A nanobody against ribosomal silencing factor RsfS

The target, RsfS: MSDAGTKQLVAEIARFITDHKGKDPVVIDVSEQAGWTDFFVVATVMSLGHLKGITRELWSFLKERNVEVFNRHKGVAGDGWELIDCGSIIIHLMSEELRDFYALEKLWHKGEKVDFLKVALEDKEPLV

The starting nanobody: EVQLVESGGGLVQAGGSLRLSCVASGITISNVIMAWYRQPPGNERDWVATILADFTFYADSVKGRFTVSRDNAKNTLYLQMNSLEPEDTATYYCWDALNNIWGQGTLVTVSS

In silico complex, binder last:
């Protein structure tokens, strides 16, 4: 289900992160390369408190939309990185230092960036 | 030039264990996304496991039985396979997400 519904959802998630002061969110379509997910959302958080706050709000946001959050992953990268696995969408909330070091955006060299600001939250389903 | 070389495959009885290795050259694996895939005989390549920093992800069919890990000093990715089932029979490939490079594969055969 790499369809318009998932692309709309990922855009809503990116806008939610922006509205909660997450910095420089990027949506990357990794579906041609990853095989186990379709999109990464990567955003910078300014503190551990900010990270915890956005994460809590994001869980509520996802629950309201009946988005299942999976527990397919083990481990943590340490303080300053939260990963939320929505199946076809993987959300990464990271400190600036960890984001720079791991450079997850390198995947967009092979994957397509999504302009989530152009994806209207209120639009009807796109025509095929 | 990036190269990935898998080893450790072989014939094993159901319920047994194997550890696969993937030695990388031309890249440093510590901060890239690496994954294991498998291709059962006559079928398409299926995702098995992914490692990203300290996060690991597993296909439902292998969760709890397989563990992906790496040794940064040896630039080597591992797949520990426990409680093997005949359905795990496949050629196993390691994959470097950044360069989209695959290894040559190592065959695992699980007999009943």
């Amino acid at each position: 289900m790499s369809d318009a519904g998932t692309k709309q959802l990922v855009a809503e998630i990116a806008r939610f992160i922006t509205d909660h002061k997450g910095k420089d969110p990027v949506v990357i379509d990794v579906s041609e390369q990853a095989g186990w997910t379709d999109f990464f959302v990567v955003a910078t958080v300014m503190s551990l408190g900010h990270l915890k706050g956005i994460t809590r709000e994001l869980w509520s946001f996802l629950k309201e939309r009946n988005v299942e959050v999976f527990n397919r992953h083990k481990g943590v990268a340490g303080d300053g990185w939260e990963l939320i696995d929505c199946g076809s969408i993987i959300i990464h909330l990271m400190s600036e230092e960890l984001r720079d070091f791991y450079a997850l955006e390198k995947l967009w060299h092979k994957g397509e960036k999504v302009d989530f600001l152009k994806v209207a939250l209120e639009d009807k389903e796109p025509l095929v | 030039e990036v190269q990935l070389v898998e080893s450790g495959g072989g014939l094993v009885q159901a319920g047994g264990s194997l550890r696969l290795s993937c030695v990388a050259s031309g890249i440093t694996i510590s901060n890239v996304i690496m994954a294991w895939y498998r291709q059962p005989p006559g079928n398409e390549r299926d995702w098995v496991a992914t490692i990203l920093a300290d996060f690991t992800f597993y296909a439902d069919s292998v969760k709890g039985r397989f563990t992906v890990s790496r040794d940064n000093a040896k630039n080597t990715l591992y797949l520990q396979m426990n409680s093997l089932e005949p359905e795990d029979t496949a050629t196993y490939y390691c994959w470097d997400a950044l360069n989209n490079i695959w290894g040559q594969g190592t065959l695992v055969t699980v007999s009943s």

The site on RsfS combined a loop bearing Trp36, strand residues Phe40, Trp81 and Leu83, a loop around Val76, and helical residues from Phe101 to Lys110. Structures and outcomes alike were computed, so every statement about binding here is a prediction. Numbering is sequential along each chain, without an antibody scheme. Mutated residues always belong to the nanobody, and the residues they touch to RsfS.

The first variant carried Phe57Lys in CDR2, where the phenylalanine had rested against Trp36, Arg72, His73 and Leu83. The mutation was predicted to be advantageous, and this variant became the incumbent, the best design so far. The lysine still lay against Trp36 and formed a salt bridge with Asp85, probably suiting a spot where an aromatic ring adjoined a negative charge.

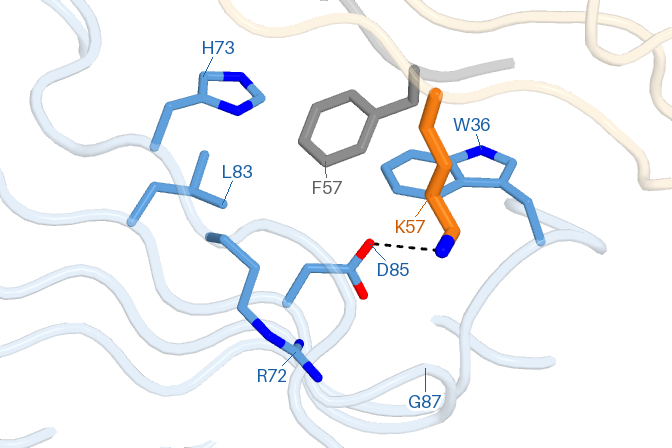
Phe57Lys near target Trp36 and Asp85, with the old side chain gray, the new one orange and target residues blue. In every panel, a dashed line is a polar contact in that particular model; only those that persist from model to model count as bonds in the text.

Leu52Ile altered a CDR2 residue that touched Trp81, Tyr102 and Leu104. It was predicted to be advantageous and was kept. Isoleucine retained Trp81 and exchanged the helical contacts for Trp36 and Leu83. Branching nearer the backbone may have fitted the strand surface better.

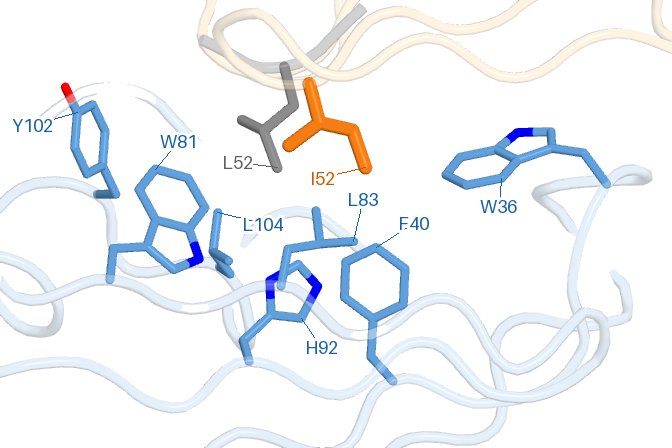
Leu52Ile among target Trp36, Trp81, Leu83, Tyr102 and Leu104.

Ile33Leu in CDR1, Thr50Leu in CDR2 and Leu98Pro in CDR3 came together. Ile33 had touched Phe40 and Leu107, Thr50 had hydrogen-bonded to Trp36, and Leu98 had met Leu107. The set was predicted to be severely damaging and was dropped. Both new leucines touched only Trp36, without the hydrogen bond, and proline scarcely reached Leu107. Any of these losses could have been responsible.

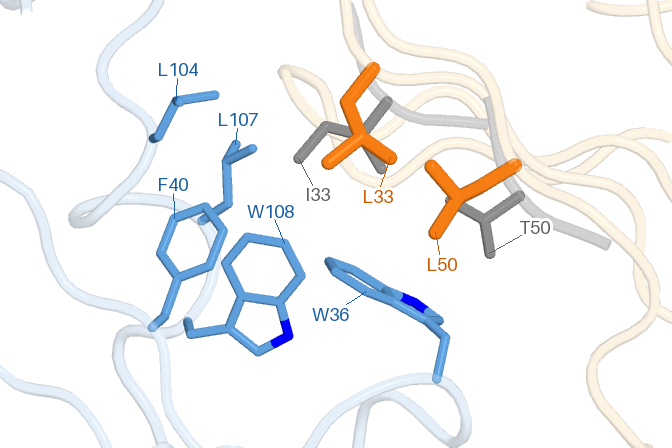
Ile33Leu and Thr50Leu near target Trp36, Phe40 and Leu107.

Ile33Met and Thr50Ile revisited two of those positions, alongside Trp95Met in CDR3, where the tryptophan had touched Trp108. Predicted to be damaging, the variant was set aside. Met33 reached Trp36 and Phe40, Met95 found no steady partner, and Ile50 lay against Trp36 with no hydroxyl to offer, one plausible cost.

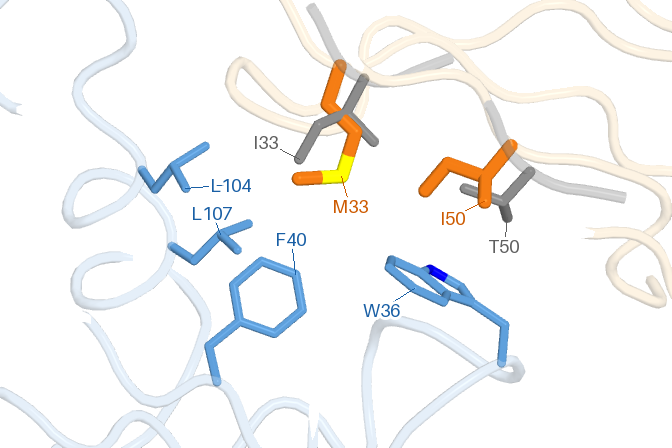
Ile33Met and Thr50Ile beside target Trp36 and Phe40.

The next variant combined Asn31Val in CDR1 with Ala97Met and Asn99Asp in CDR3. Neither asparagine had a steady contact, and the alanine only grazed Leu107 and His109. The combination was predicted to be advantageous and became the incumbent. Val31 met Phe101, Met97 reached Val30, Phe40 and Leu107, and Asp99 formed a salt bridge with Lys106. Added nonpolar burial and charge pairing may both have helped.

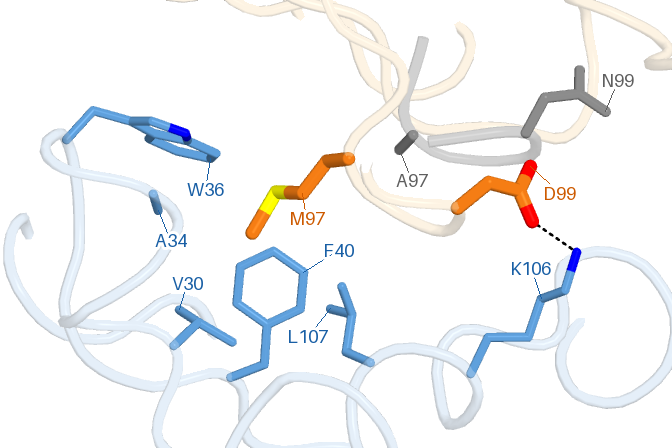
Ala97Met and Asn99Asp with target Val30, Phe40, Lys106 and Leu107.

Thr50Gln alone replaced the small residue lying against Trp36. It was predicted to be severely damaging, and threonine stayed. The nanobody could not be placed reliably on the target, so no contacts explained the result, though glutamine may have been too long for the space.

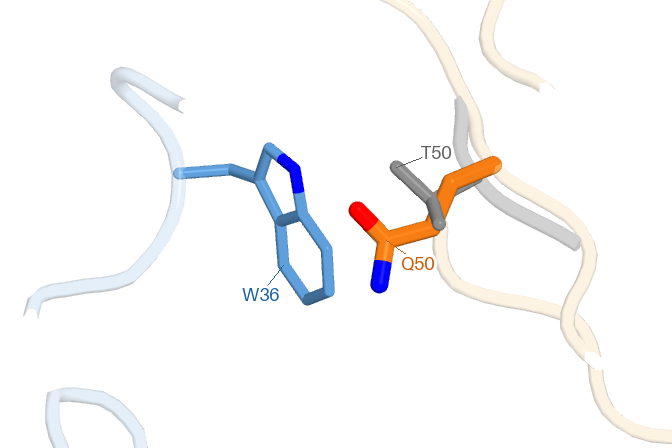
Thr50Gln beside target Trp36, overlaid on the earlier design's pose.

Val31Gly, Asp54Asn and Trp95Met changed one residue in each CDR. Val31 had touched Phe101, Asp54 had contacted Val76 and hydrogen-bonded to the Ala77 backbone, and Trp95 by then lay against Gln33 and Ala34. The variant was predicted to be advantageous, and all three mutations were carried forward. Asn54 bonded to the Val76 backbone through both its own backbone and its side chain, while the backbone of binder Ser30 gained a hydrogen bond to target Tyr102. Gly31 and Met95 touched little, so the new bonds perhaps outweighed the lost packing.

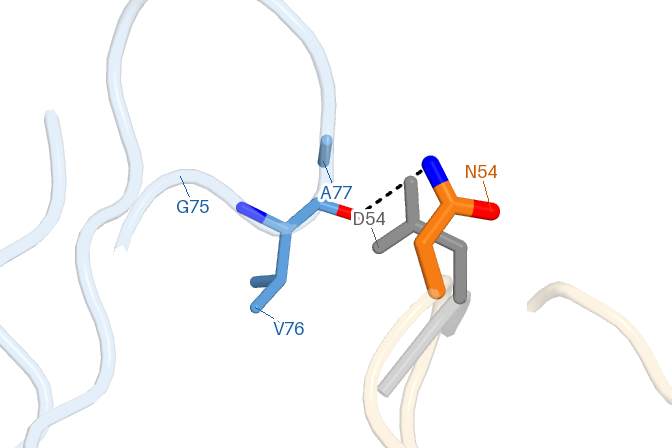
Asp54Asn beside target Gly75, Val76 and Ala77.

Ala53Met, Met95Lys and Met97Val followed. Ala53 in CDR2 had sat against Val76 and Trp81, Met95 had no steady partner, and Met97 had spanned Val30, Ala34, Trp36 and Leu107. Together they were predicted to be severely damaging, and the incumbent stood. Lys95 bonded to the Gln33 backbone, but Met53 lost Val76 and Val97 reached only Gln33 and Ala34. Valine was probably too short for that hydrophobic patch, although its effect was not isolated.

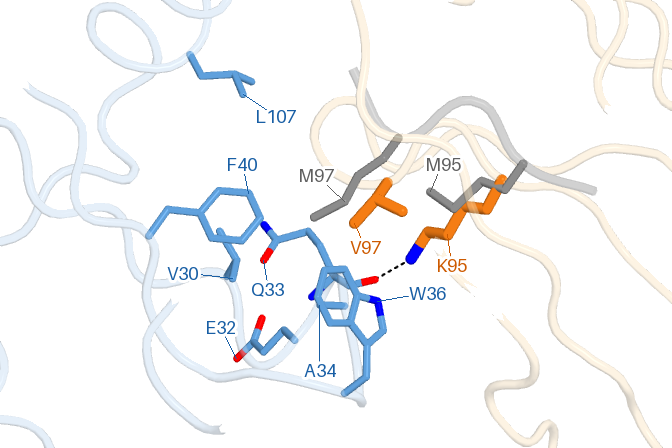
Met97Val and Met95Lys near target Val30, Gln33, Ala34 and Leu107.

Ile33Val, Leu98Phe and Asp99Ser replaced an isoleucine touching Phe40 and Leu104, a leucine touching Leu104 and Leu107, and the partner of Lys106. This set was predicted to be severely damaging and was discarded. Val33 only brushed Trp36, Phe98 kept just Leu107, and Ser99 made no steady contact. Thinner packing and the missing salt bridge were both plausible causes.

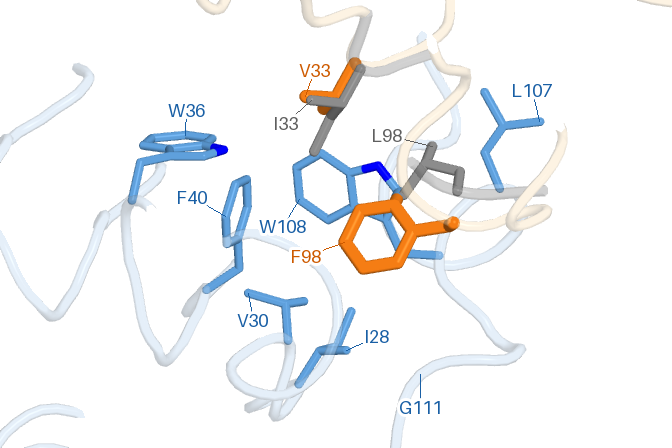
Leu98Phe and Ile33Val near target Trp36, Phe40 and Leu107, with the old binder overlaid on the new pose.

Gly31Phe put a large ring where glycine had skimmed Phe101 and Tyr102. It was predicted to be tolerated, with no clear change, and the incumbent kept glycine. The ring settled against Phe101, but binder Ser30 lost its bond to target Tyr102, suggesting an even trade.

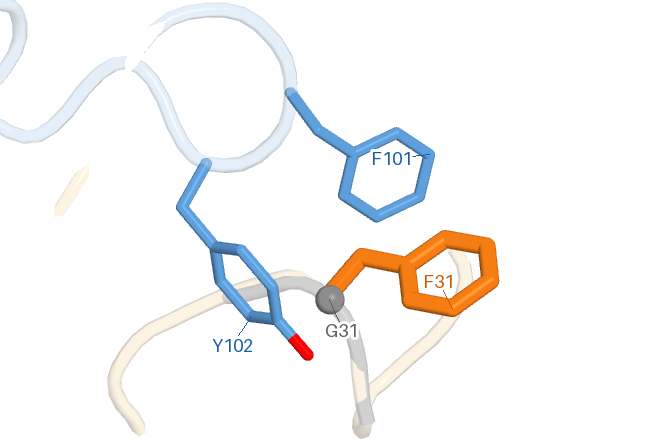
Gly31Phe beside target Phe101 and Tyr102.

Lys57Phe restored the starting residue in place of the lysine that touched Trp36 and paired with Asp85. The reversal was predicted to be severely damaging, and lysine was retained. Phenylalanine recovered its original neighbours, but the salt bridge disappeared. Tested alone in both directions, this position appeared to value complementary charge above broader aromatic packing.

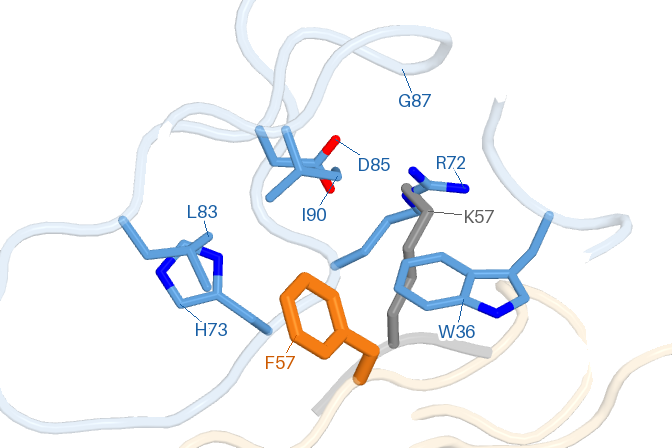
Lys57Phe among target Trp36, Arg72, His73, Leu83 and Asp85.

Thr50His, Ala53Gly and Phe55Leu all fell in CDR2. Thr50 had bonded to Trp36, Ala53 had touched Val76 and Trp81, and Phe55 had covered Asn71, Val76, Leu83 and Asp85. The variant was predicted to be severely damaging and was not kept. No dependable arrangement of the complex emerged, so crowding by histidine and lost packing at the other two positions remained conjectures.

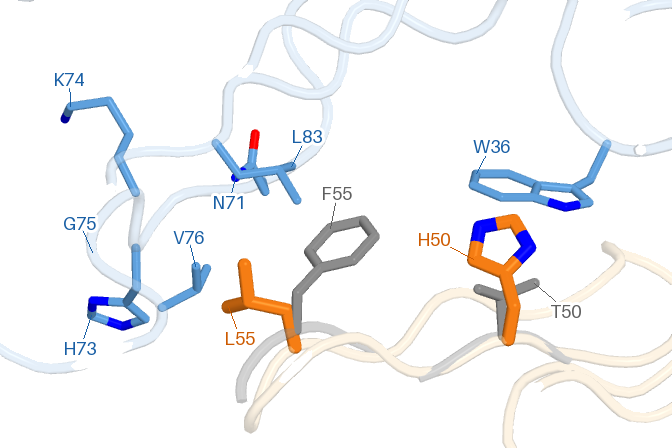
Phe55Leu and Thr50His near target Trp36, Val76 and Leu83, overlaid on the earlier design's pose.

Gly31Ser, Thr50Ala and Leu98Phe changed the glycine near Phe101, the threonine bonded to Trp36, and the leucine against Leu104 and Leu107. They were predicted to be damaging, leaving the incumbent in place. Ser31 touched Phe101 and Phe98 added Lys106 to the leucine's contacts, but Ala50 lacked the hydrogen bond. Binder Asp99, though unchanged, lost its salt bridge, possibly because the new ring disturbed target Lys106.

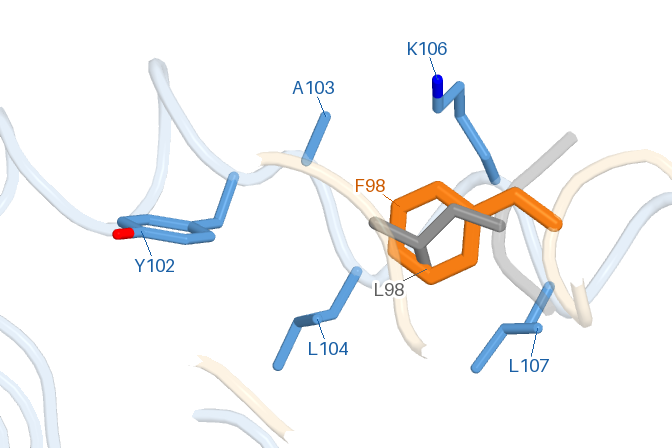
Leu98Phe beside target Leu104, Lys106 and Leu107.

Ala53Trp, Asn54Tyr and Met97Ile replaced two residues adjoining Val76 and the methionine that spanned Val30, Ala34, Trp36 and Leu107. Predicted to be severely damaging, this variant was dropped. The nanobody shifted on the target: Trp53 met Trp81 and Tyr102, Tyr54 lost the bonds to Val76, and Ile97 kept only Trp36. The two aromatic rings may have been too bulky to let CDR2 approach the target loop.

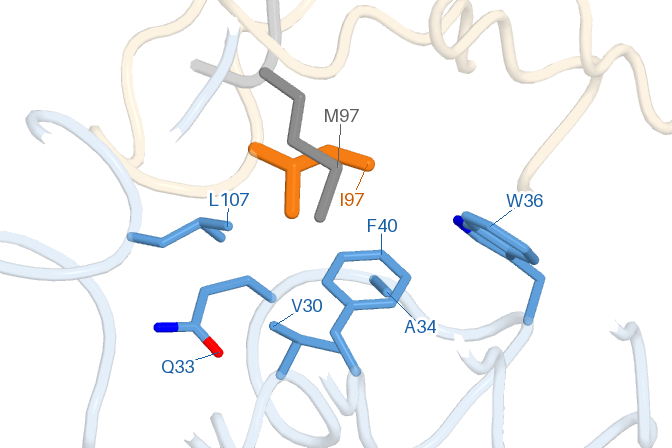
Met97Ile among target Val30, Ala34, Trp36 and Leu107.

Ile52Ala, Met95Tyr and Asn100Ile were tried together. Ile52 had rested on Trp81 and Leu83, Met95 had lacked a steady contact, and Asn100 in CDR3 had touched Lys110. The set was predicted to be severely damaging and was not adopted. The modelled complex was too uncertain to supply an explanation, though alanine might have left a gap over the strands.

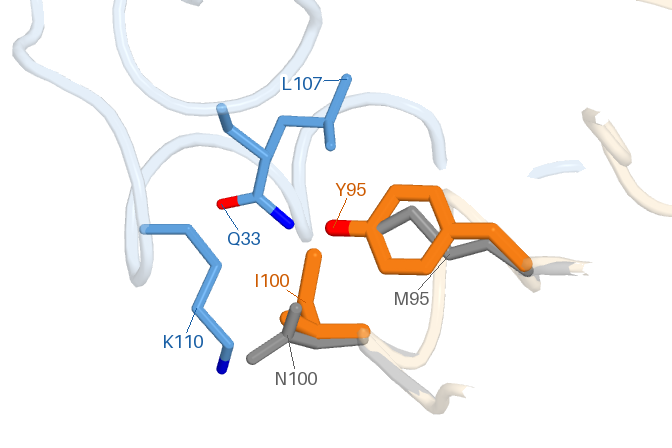
Asn100Ile and Met95Tyr near target Gln33, Leu107 and Lys110, overlaid on the earlier design's pose.

Asn54Ala, Asp99Leu and Asn100Tyr exchanged polar residues that had engaged Val76, Lys106 and Lys110, respectively. The exchange was predicted to be severely damaging, and the incumbent remained. The nanobody moved, and none of the new residues held a steady contact. More hydrophobic side chains apparently could not substitute where the target offered backbone groups and lysines.

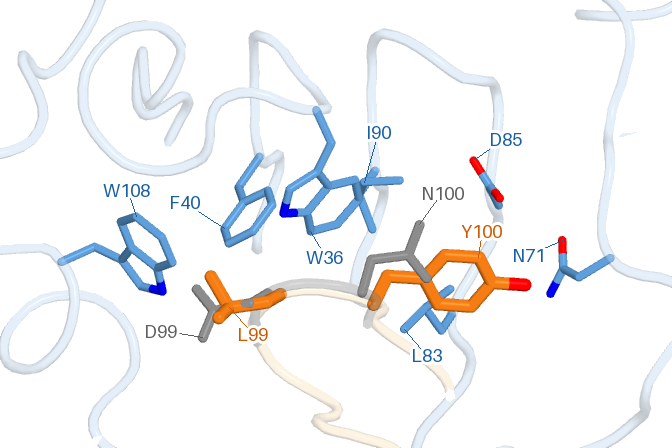
Asn100Tyr and Asp99Leu with target Trp36, Phe40 and Trp108, the old binder overlaid on the new pose.

The best design overall carried Asn31Gly, Leu52Ile, Asp54Asn, Phe57Lys, Trp95Met, Ala97Met and Asn99Asp. It was predicted to be far better than the start, with a confidently modelled interface.

Its sequence: EVQLVESGGGLVQAGGSLRLSCVASGITISGVIMAWYRQPPGNERDWVATIIANFTKYADSVKGRFTVSRDNAKNTLYLQMNSLEPEDTATYYCMDMLDNIWGQGTLVTVSS

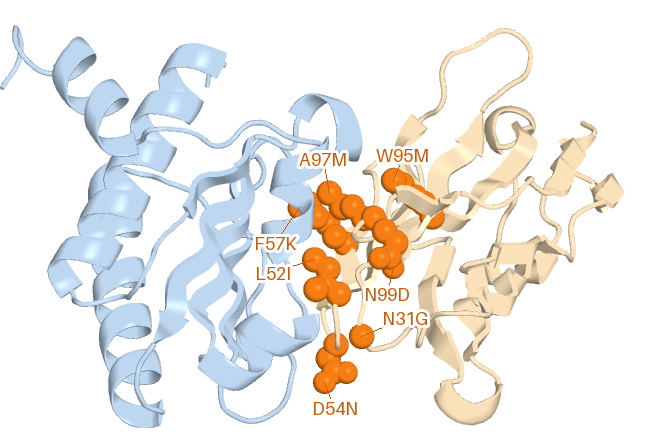
The final complex, with RsfS pale blue, the nanobody pale orange and side chains that differ from the start as orange spheres.

The predictions favored a binder that covered the hydrophobic surface of RsfS and paired with the charges beside it. Target Trp36 was surrounded by binder Trp47, Thr50, Lys57 and Met97, while framework Tyr37 bonded to the backbone of target Ala34. The clearest preferences, each supported by a single mutation, were lysine at binder position 57 facing Asp85, isoleucine at 52 over Trp81 and Leu83, and a compact threonine at 50 against Trp36.

Grouped mutations suggested, less firmly, a long flexible nonpolar side chain at 97, aliphatic residues at 33 and 98, an acid at 99 for target Lys106, and binder Ala53, Asn54 and Phe55 along the target's Val76 loop. Positions 31 and 95 carried little of the final interface. The predictions disfavored replacing Thr50 or removing either salt bridge, as well as combinations that added bulk at 53 and 54 or shortened the side chains at 33, 52 or 97.